# Substitutions in a minibinder against an Intrasporangiaceae nucleotidyltransferase domain

The target is a nucleotidyltransferase domain-containing protein from Intrasporangiaceae.

Target sequence: MIERLSALRPRPSEAVAAKRAQVLAVLAEHRMSAPRVFGSAGRGTDGPGSDLDLLVDLADDGDLLDLIDGADALEELLGIPVDIVTSRSITADHEIARTAVPL

Starting binder sequence: SKEMKKIMVKELEKVVEEFIKELEELKKFIDVPEKGAEKLLEMVKNFDEDDDIEDLIDLVKKMGKQIRLYKLIKQ

A model of the two together, with the target as the first chain:
Amino acid sequence: MIERLSALRPRPSEAVAAKRAQVLAVLAEHRMSAPRVFGSAGRGTDGPGSDLDLLVDLADDGDLLDLIDGADALEELLGIPVDIVTSRSITADHEIARTAVPL
Amino acid sequence: SKEMKKIMVKELEKVVEEFIKELEELKKFIDVPEKGAEKLLEMVKNFDEDDDIEDLIDLVKKMGKQIRLYKLIKQ
């Protein structure tokens, strides 16, 4: 019974909080910085089946493969699916930009 | 089989070429980092029979997912 409870998957918000420094390091390895959380985890309504939605700054020399590889590395680290949106791809008044909360 | 891998690689090449066209259209509206798609096309064209085709398929699928995400953001 206790072992089954320990196998429960954490909410994305809990997983990120537990491994914040490692998340920042993985993002930096892939030319990404300043992660902010949006979607259900950003609103505090996430559950065990939720994705982690991140808004990031991508370095000027970063490319699409950095986003893909970074999301994969985070998914491996956290055990949950990760979507990444770049800040330069949205305007400041976009709902994502207005509602995202710093990691 | 080797012939099936060649067919699959040709299909992946077409898919990535379409991704590049889609990114060029998105560029008209949002700032997207399109260079990665050309790198992926090169990886597909340089596919070696000793390489794992499944890894390449996964990467192409993930690029498609990212492009879909950009399309949603554009709205």

All structures and binding outcomes here are predicted, and none is measured.

## 1. M63R

The binder substitution M63R is expected to reduce affinity sharply. M63 lies in helix 3 against the target's L64, L65 and I68, whereas the arginine variant cannot be placed reliably. A charge is probably poorly tolerated on this hydrophobic patch. The starting sequence remains the working design.

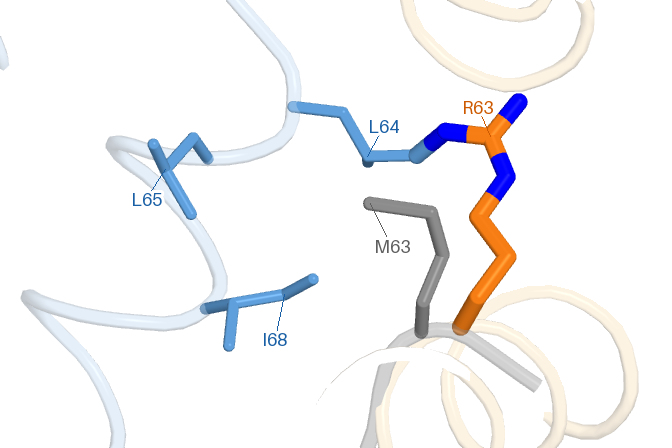
M63R beside target L64, L65 and I68, with the old side chain gray, the new one orange and target residues blue. Throughout, dashed lines are the polar contacts of just the one model drawn; the text goes by what most predictions agree on, which may be fewer bonds.

## 2. K39R and K62A

With K39R and K62A, predicted affinity falls. In helix 2, arginine preserves the salt bridge to target D63 and the contact with target L65. In helix 3, alanine still meets target I68 but gives up the lysine's salt bridge to target D72. That loss is the likelier cause, though it is not isolated. The pair is dropped.

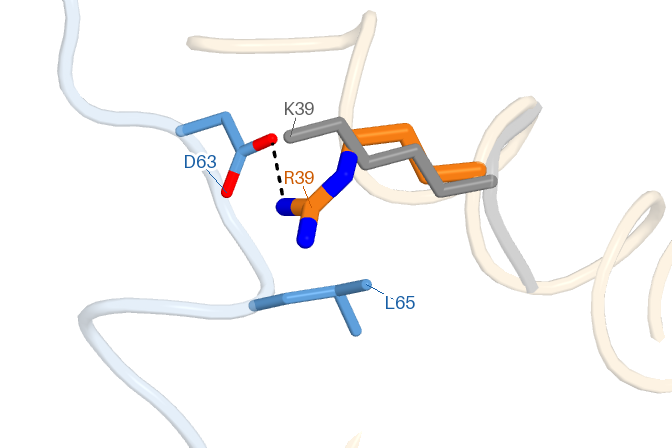
K39R with target D63 and L65.

## 3. L23V and L59F

L23V and L59F are predicted to weaken binding. Position 23, in helix 1, only grazes target L64 with either side chain. Phenylalanine in helix 3 extends the leucine's contact with target L65 to I68 and D69. However, binder P33 loses its backbone hydrogen bond to target L64, and binder Q66 loses contact with that leucine, suggesting that the ring may shift the fit. Neither is kept.

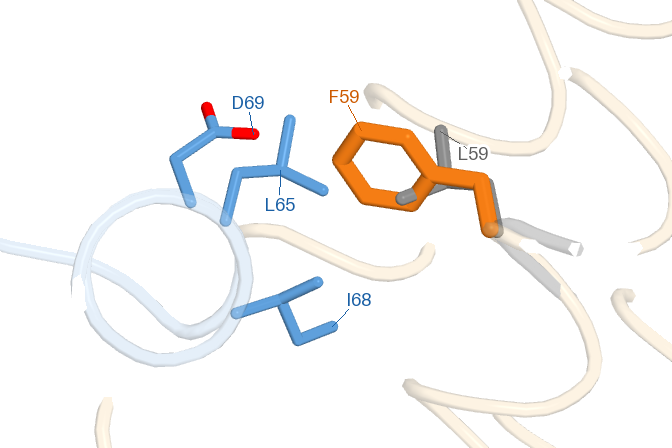
L59F with target L65, I68 and D69.

## 4. Y70F

Y70F is expected to enhance affinity. This helix 3 ring keeps its contact with target S89 and now also meets target L64. Removing the hydroxyl plausibly suits the nonpolar surroundings. The variant becomes the working design.

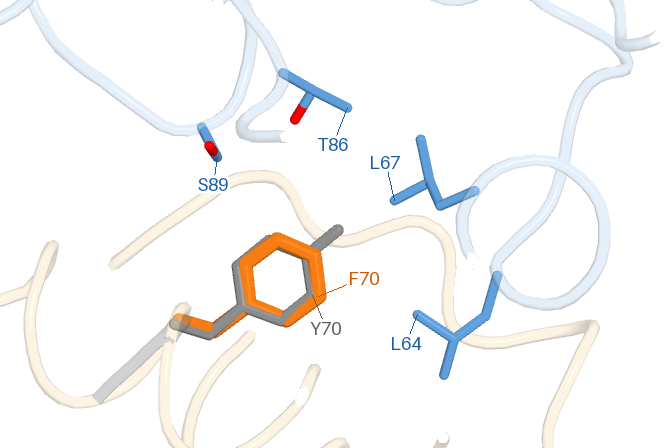
Y70F with target L64, L67, T86 and S89.

## 5. A37H

Predicted affinity drops steeply with A37H. Both side chains at this helix 2 position merely brush target L64, but other contacts disappear: binder P33's backbone hydrogen bond to target L64, and the packing of binder K39 and L59 against target D63 and L65, respectively. Histidine may be too bulky here, and alanine stays.

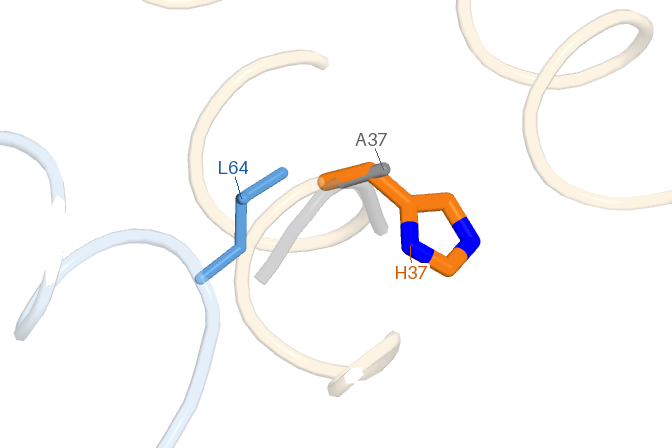
A37H beside target L64.

## 6. L59F, M63K and L69Y

Together, L59F, M63K and L69Y are predicted to destabilize the complex severely. The original helix 3 residues meet the target at L65 (from 59), at L64, L65 and I68 (from 63), and at D83 (from 69). The variant has no dependable binding mode. Lysine repeats the charge introduced in design 1, although either aromatic could contribute. All are discarded.

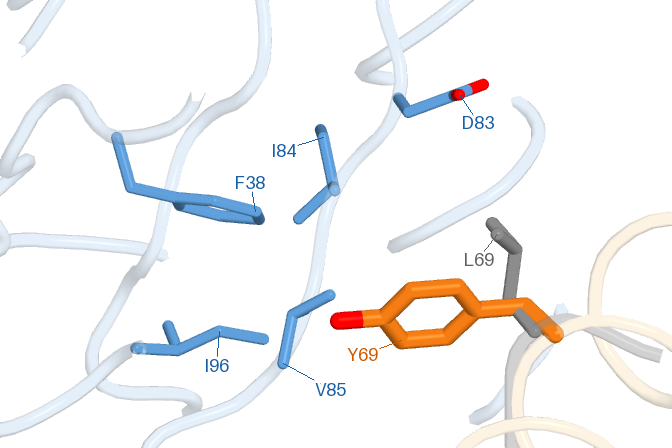
L69Y, laid onto the earlier design's pose, with target F38, D83, I84, V85 and I96.

## 7. K35G, L40I and I67V

K35G, L40I and I67V are predicted to strengthen binding. Isoleucine in helix 2 reaches target L65, where leucine had no stable contact. Loop position 35 stays at the margin of the interface, and position 67 in helix 3 stays off it. Binder D31 gains a backbone hydrogen bond to target S89, while P33's bond to target L64 and the packing of binder K39 against D63 and L59 against L65 are lost.

The new hydrophobic contact and a more flexible loop may both help, but their effects cannot be separated. All three enter the working design.

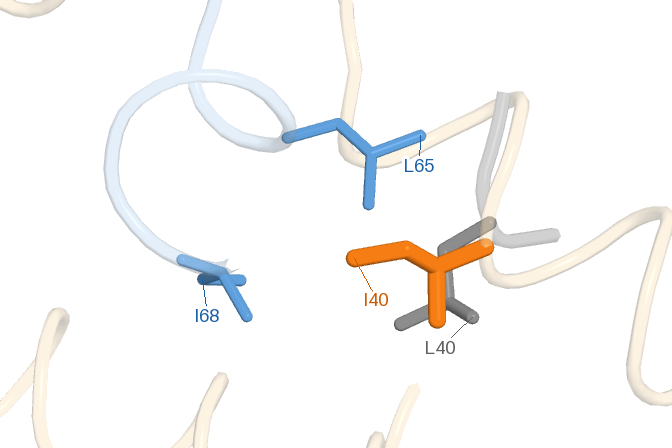
L40I with target L65 and I68.

## 8. E34R and F70Y

Predicted affinity falls with E34R and F70Y. Loop residue E34 skirts target G62, D63 and R88, whereas arginine makes no lasting contact. Tyrosine still meets target S89, but binder D31 loses its hydrogen bond to that serine. The restored hydroxyl is a plausible cost given design 4, and repulsion from target R88 may add to it. The working design is unchanged.

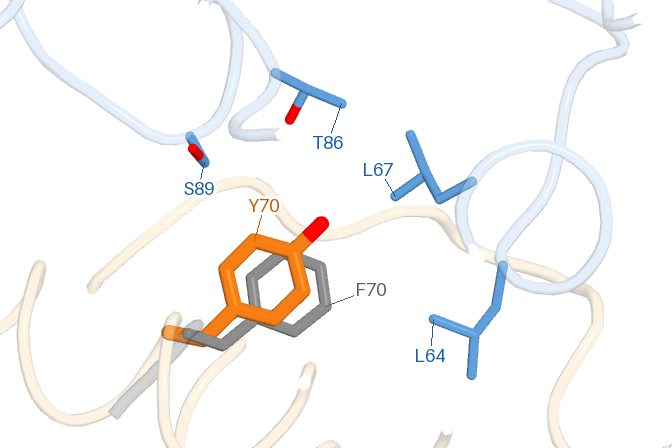
F70Y with target L64, L67, T86 and S89.

## 9. G36P, M63V and I73S

G36P, M63V and I73S are expected to reduce affinity greatly. Beforehand, G36 lies near target residues 63–65, M63 meets target L64 and I68, and I73 covers target V85, S89 and I90. Afterward, the binder's placement is uncertain. Proline could distort helix 2, while valine and serine remove hydrophobic surface from helix 3, so no single cause stands out. None is retained.

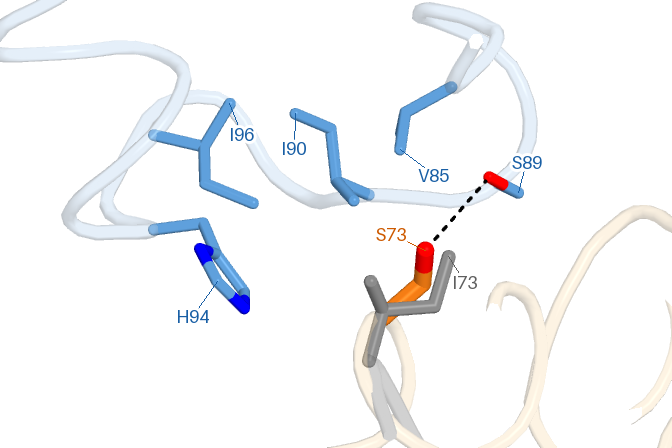
I73S with target V85, S89, I90, H94 and I96.

## 10. P33H

P33H leaves predicted affinity about the same. Histidine keeps this loop position's contacts with target L58 and D63, hydrogen bonds to target T86 and R88, and restores the backbone bond to target L64. Binder F70 also regains L64, but D31 loses its bond to target S89. The new bonds may simply offset that loss and the proline's rigidity. Proline stays.

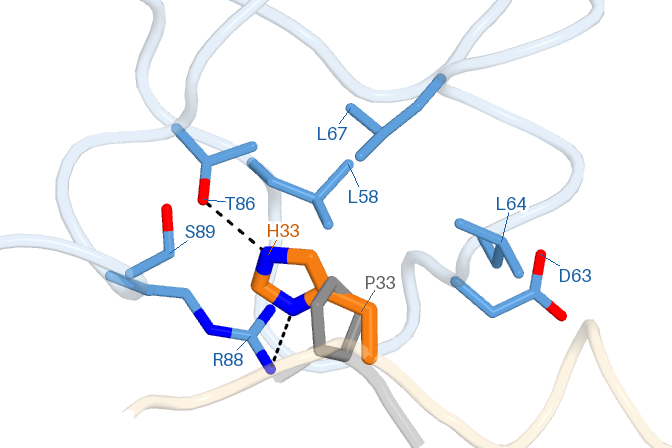
P33H with target L58, D63, L64, L67, T86, R88 and S89.

## 11. E34D and K74A

E34D and K74A are predicted to stabilize the complex. The shorter aspartate remains marginally near target G62 and D63 but no longer reaches R88, which binder P33 now contacts. Position 74, in helix 3, has no persistent target contact before or after. The loop may settle better, though the contacts explain little. Both join the working design.

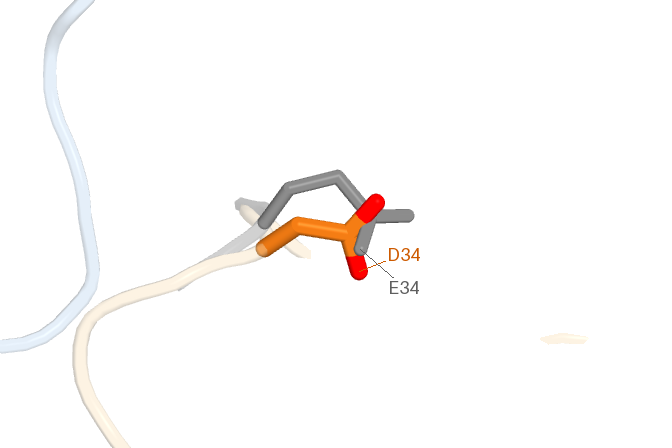
E34D, with no target residue close enough to be drawn.

## 12. M63F and K71A

Predicted affinity is essentially unchanged by M63F and K71A. Methionine here contacts target L64, and phenylalanine adds target I68, while binder F70 also meets L64. Position 71 remains off the interface. Alongside design 1, this suggests that position 63 accepts large nonpolar side chains more readily than charged ones. The pair is not adopted.

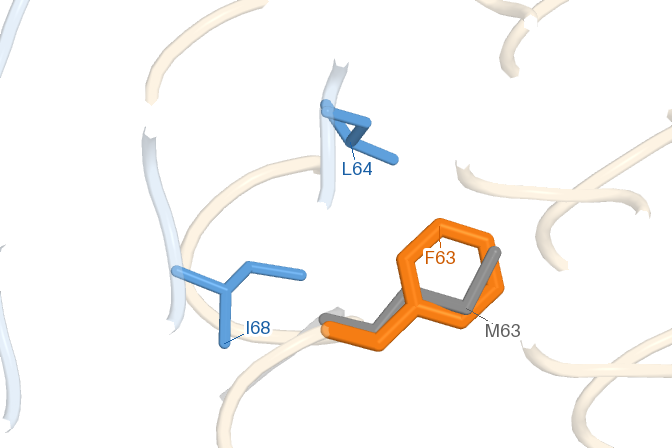
M63F with target L64 and I68.

## 13. D31E and K62I

D31E and K62I are predicted to weaken binding. Glutamate preserves the loop's salt bridge to target R88 and backbone bond to target S89. Isoleucine touches target I68 and D72 but cannot form the lysine's salt bridge. Binder P33 loses target R88, while F70 gains target L64. The parallel with design 2 points to the charge at 62, without isolating it. Both are dropped.

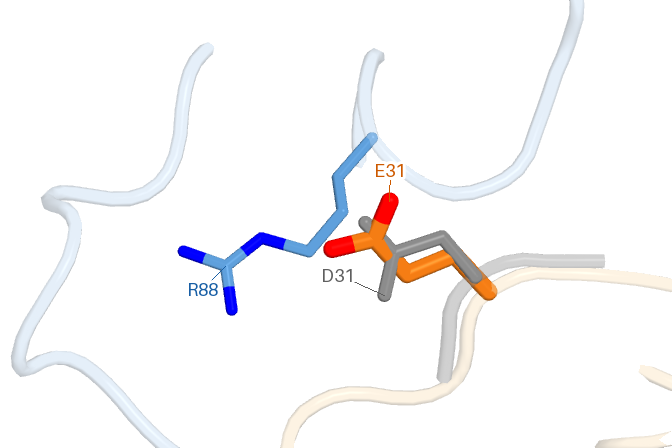
D31E beside target R88.

## 14. G36Y

With G36Y, predicted affinity falls sharply. Tyrosine rests against target L65, which glycine only skims, and binder residues 33 and 35 gain backbone hydrogen bonds to target L64. Yet the salt bridges from binder D31 to target R88 and binder K39 to target D63 break, and P33 leaves D63. The ring probably pushes this segment out of position, so glycine stays.

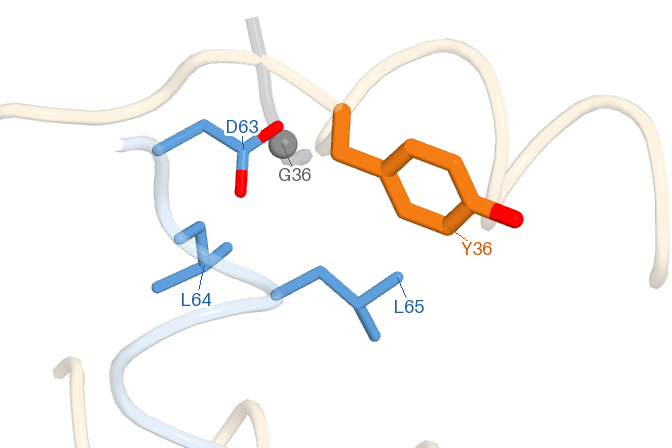
G36Y with target D63, L64 and L65.

## 15. L23V, P33V and A37N

L23V, P33V and A37N are expected to destabilize the complex severely. Originally, L23 and A37 lightly touch target L64, and P33 meets target L58, D63 and R88. The variant yields no trustworthy arrangement. Enlarging position 37 echoes design 5, but either valine could share the blame. The working design stands.

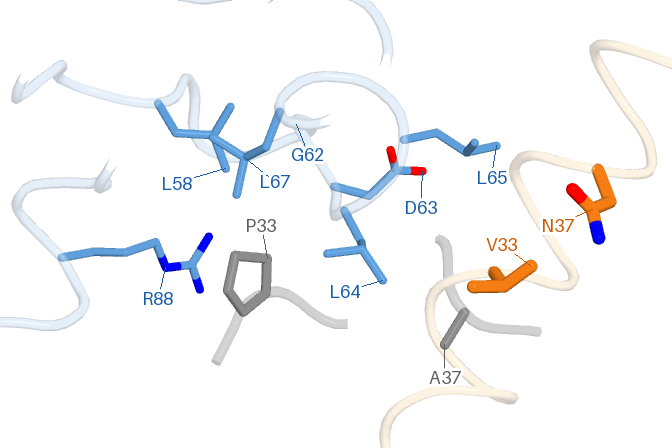
P33V and A37N, laid onto the earlier design's pose, with target L58, G62, D63, L64, L65, L67 and R88.

## 16. I30L and F70Y

I30L and F70Y are expected to reduce affinity substantially. Leucine at loop position 30 largely withdraws from target S89, while tyrosine keeps the ring's contact with it. Binder D31 loses its salt bridge to target R88 and its bond to S89, and P33 loses R88. The changed branching may unsettle the loop, adding to the hydroxyl's apparent cost. Neither is kept.

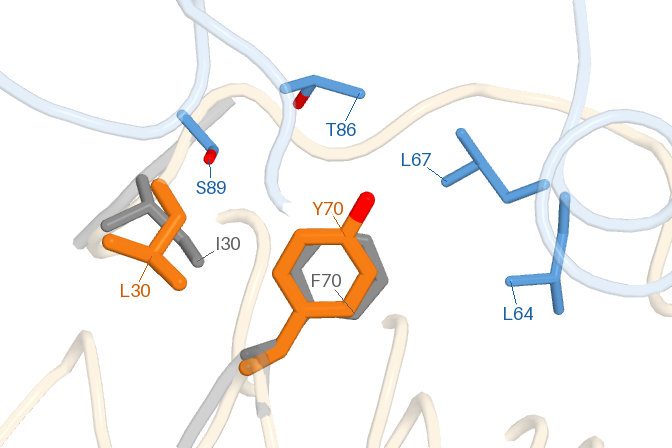
F70Y and I30L with target L64, L67, T86 and S89.

## Final design and target preferences

Design 11 is the best overall, carrying E34D, K35G, L40I, I67V, Y70F and K74A. Its modelled interface is confident, and its predicted binding is far stronger than that of the starting design.

Final binder sequence: SKEMKKIMVKELEKVVEEFIKELEELKKFIDVPDGGAEKILEMVKNFDEDDDIEDLIDLVKKMGKQVRLFKLIAQ

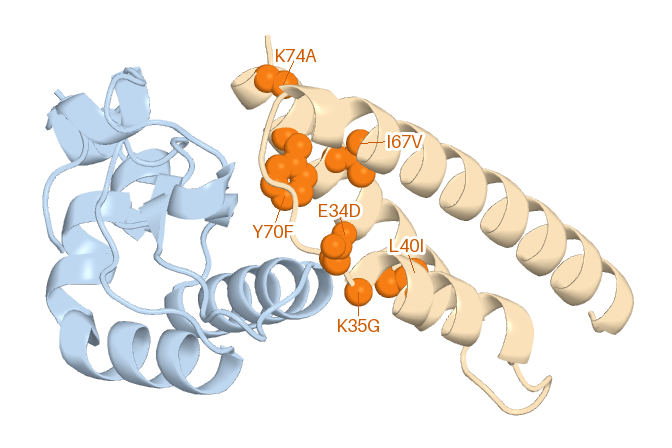
The final complex, with the target pale blue, the binder pale orange and side chains that differ from the start as orange spheres.

The predictions favor nonpolar cover for the target's hydrophobic surface: binder I40 on L65, M63 on L64, and I73 on V85 and I90. Position 63 appears to accept phenylalanine too, and position 70 prefers phenylalanine to tyrosine beside target S89.

Around this core, they favor complementary charges: binder D31 with target R88, K39 with D63, K62 with D72, and K65 with D83. Binder K65 and Q66 also hydrogen bond to the target backbone at V82 and I84, respectively, though neither was varied. In the binder's loop, I30 supports the contact with target S89, and position 33 accepts proline or histidine.

The predictions argue against positive charge at binder position 63, bulk at G36 or A37 and, less certainly, removing the charge at 62. Added contacts alone do not ensure higher predicted affinity, particularly when existing salt bridges are lost.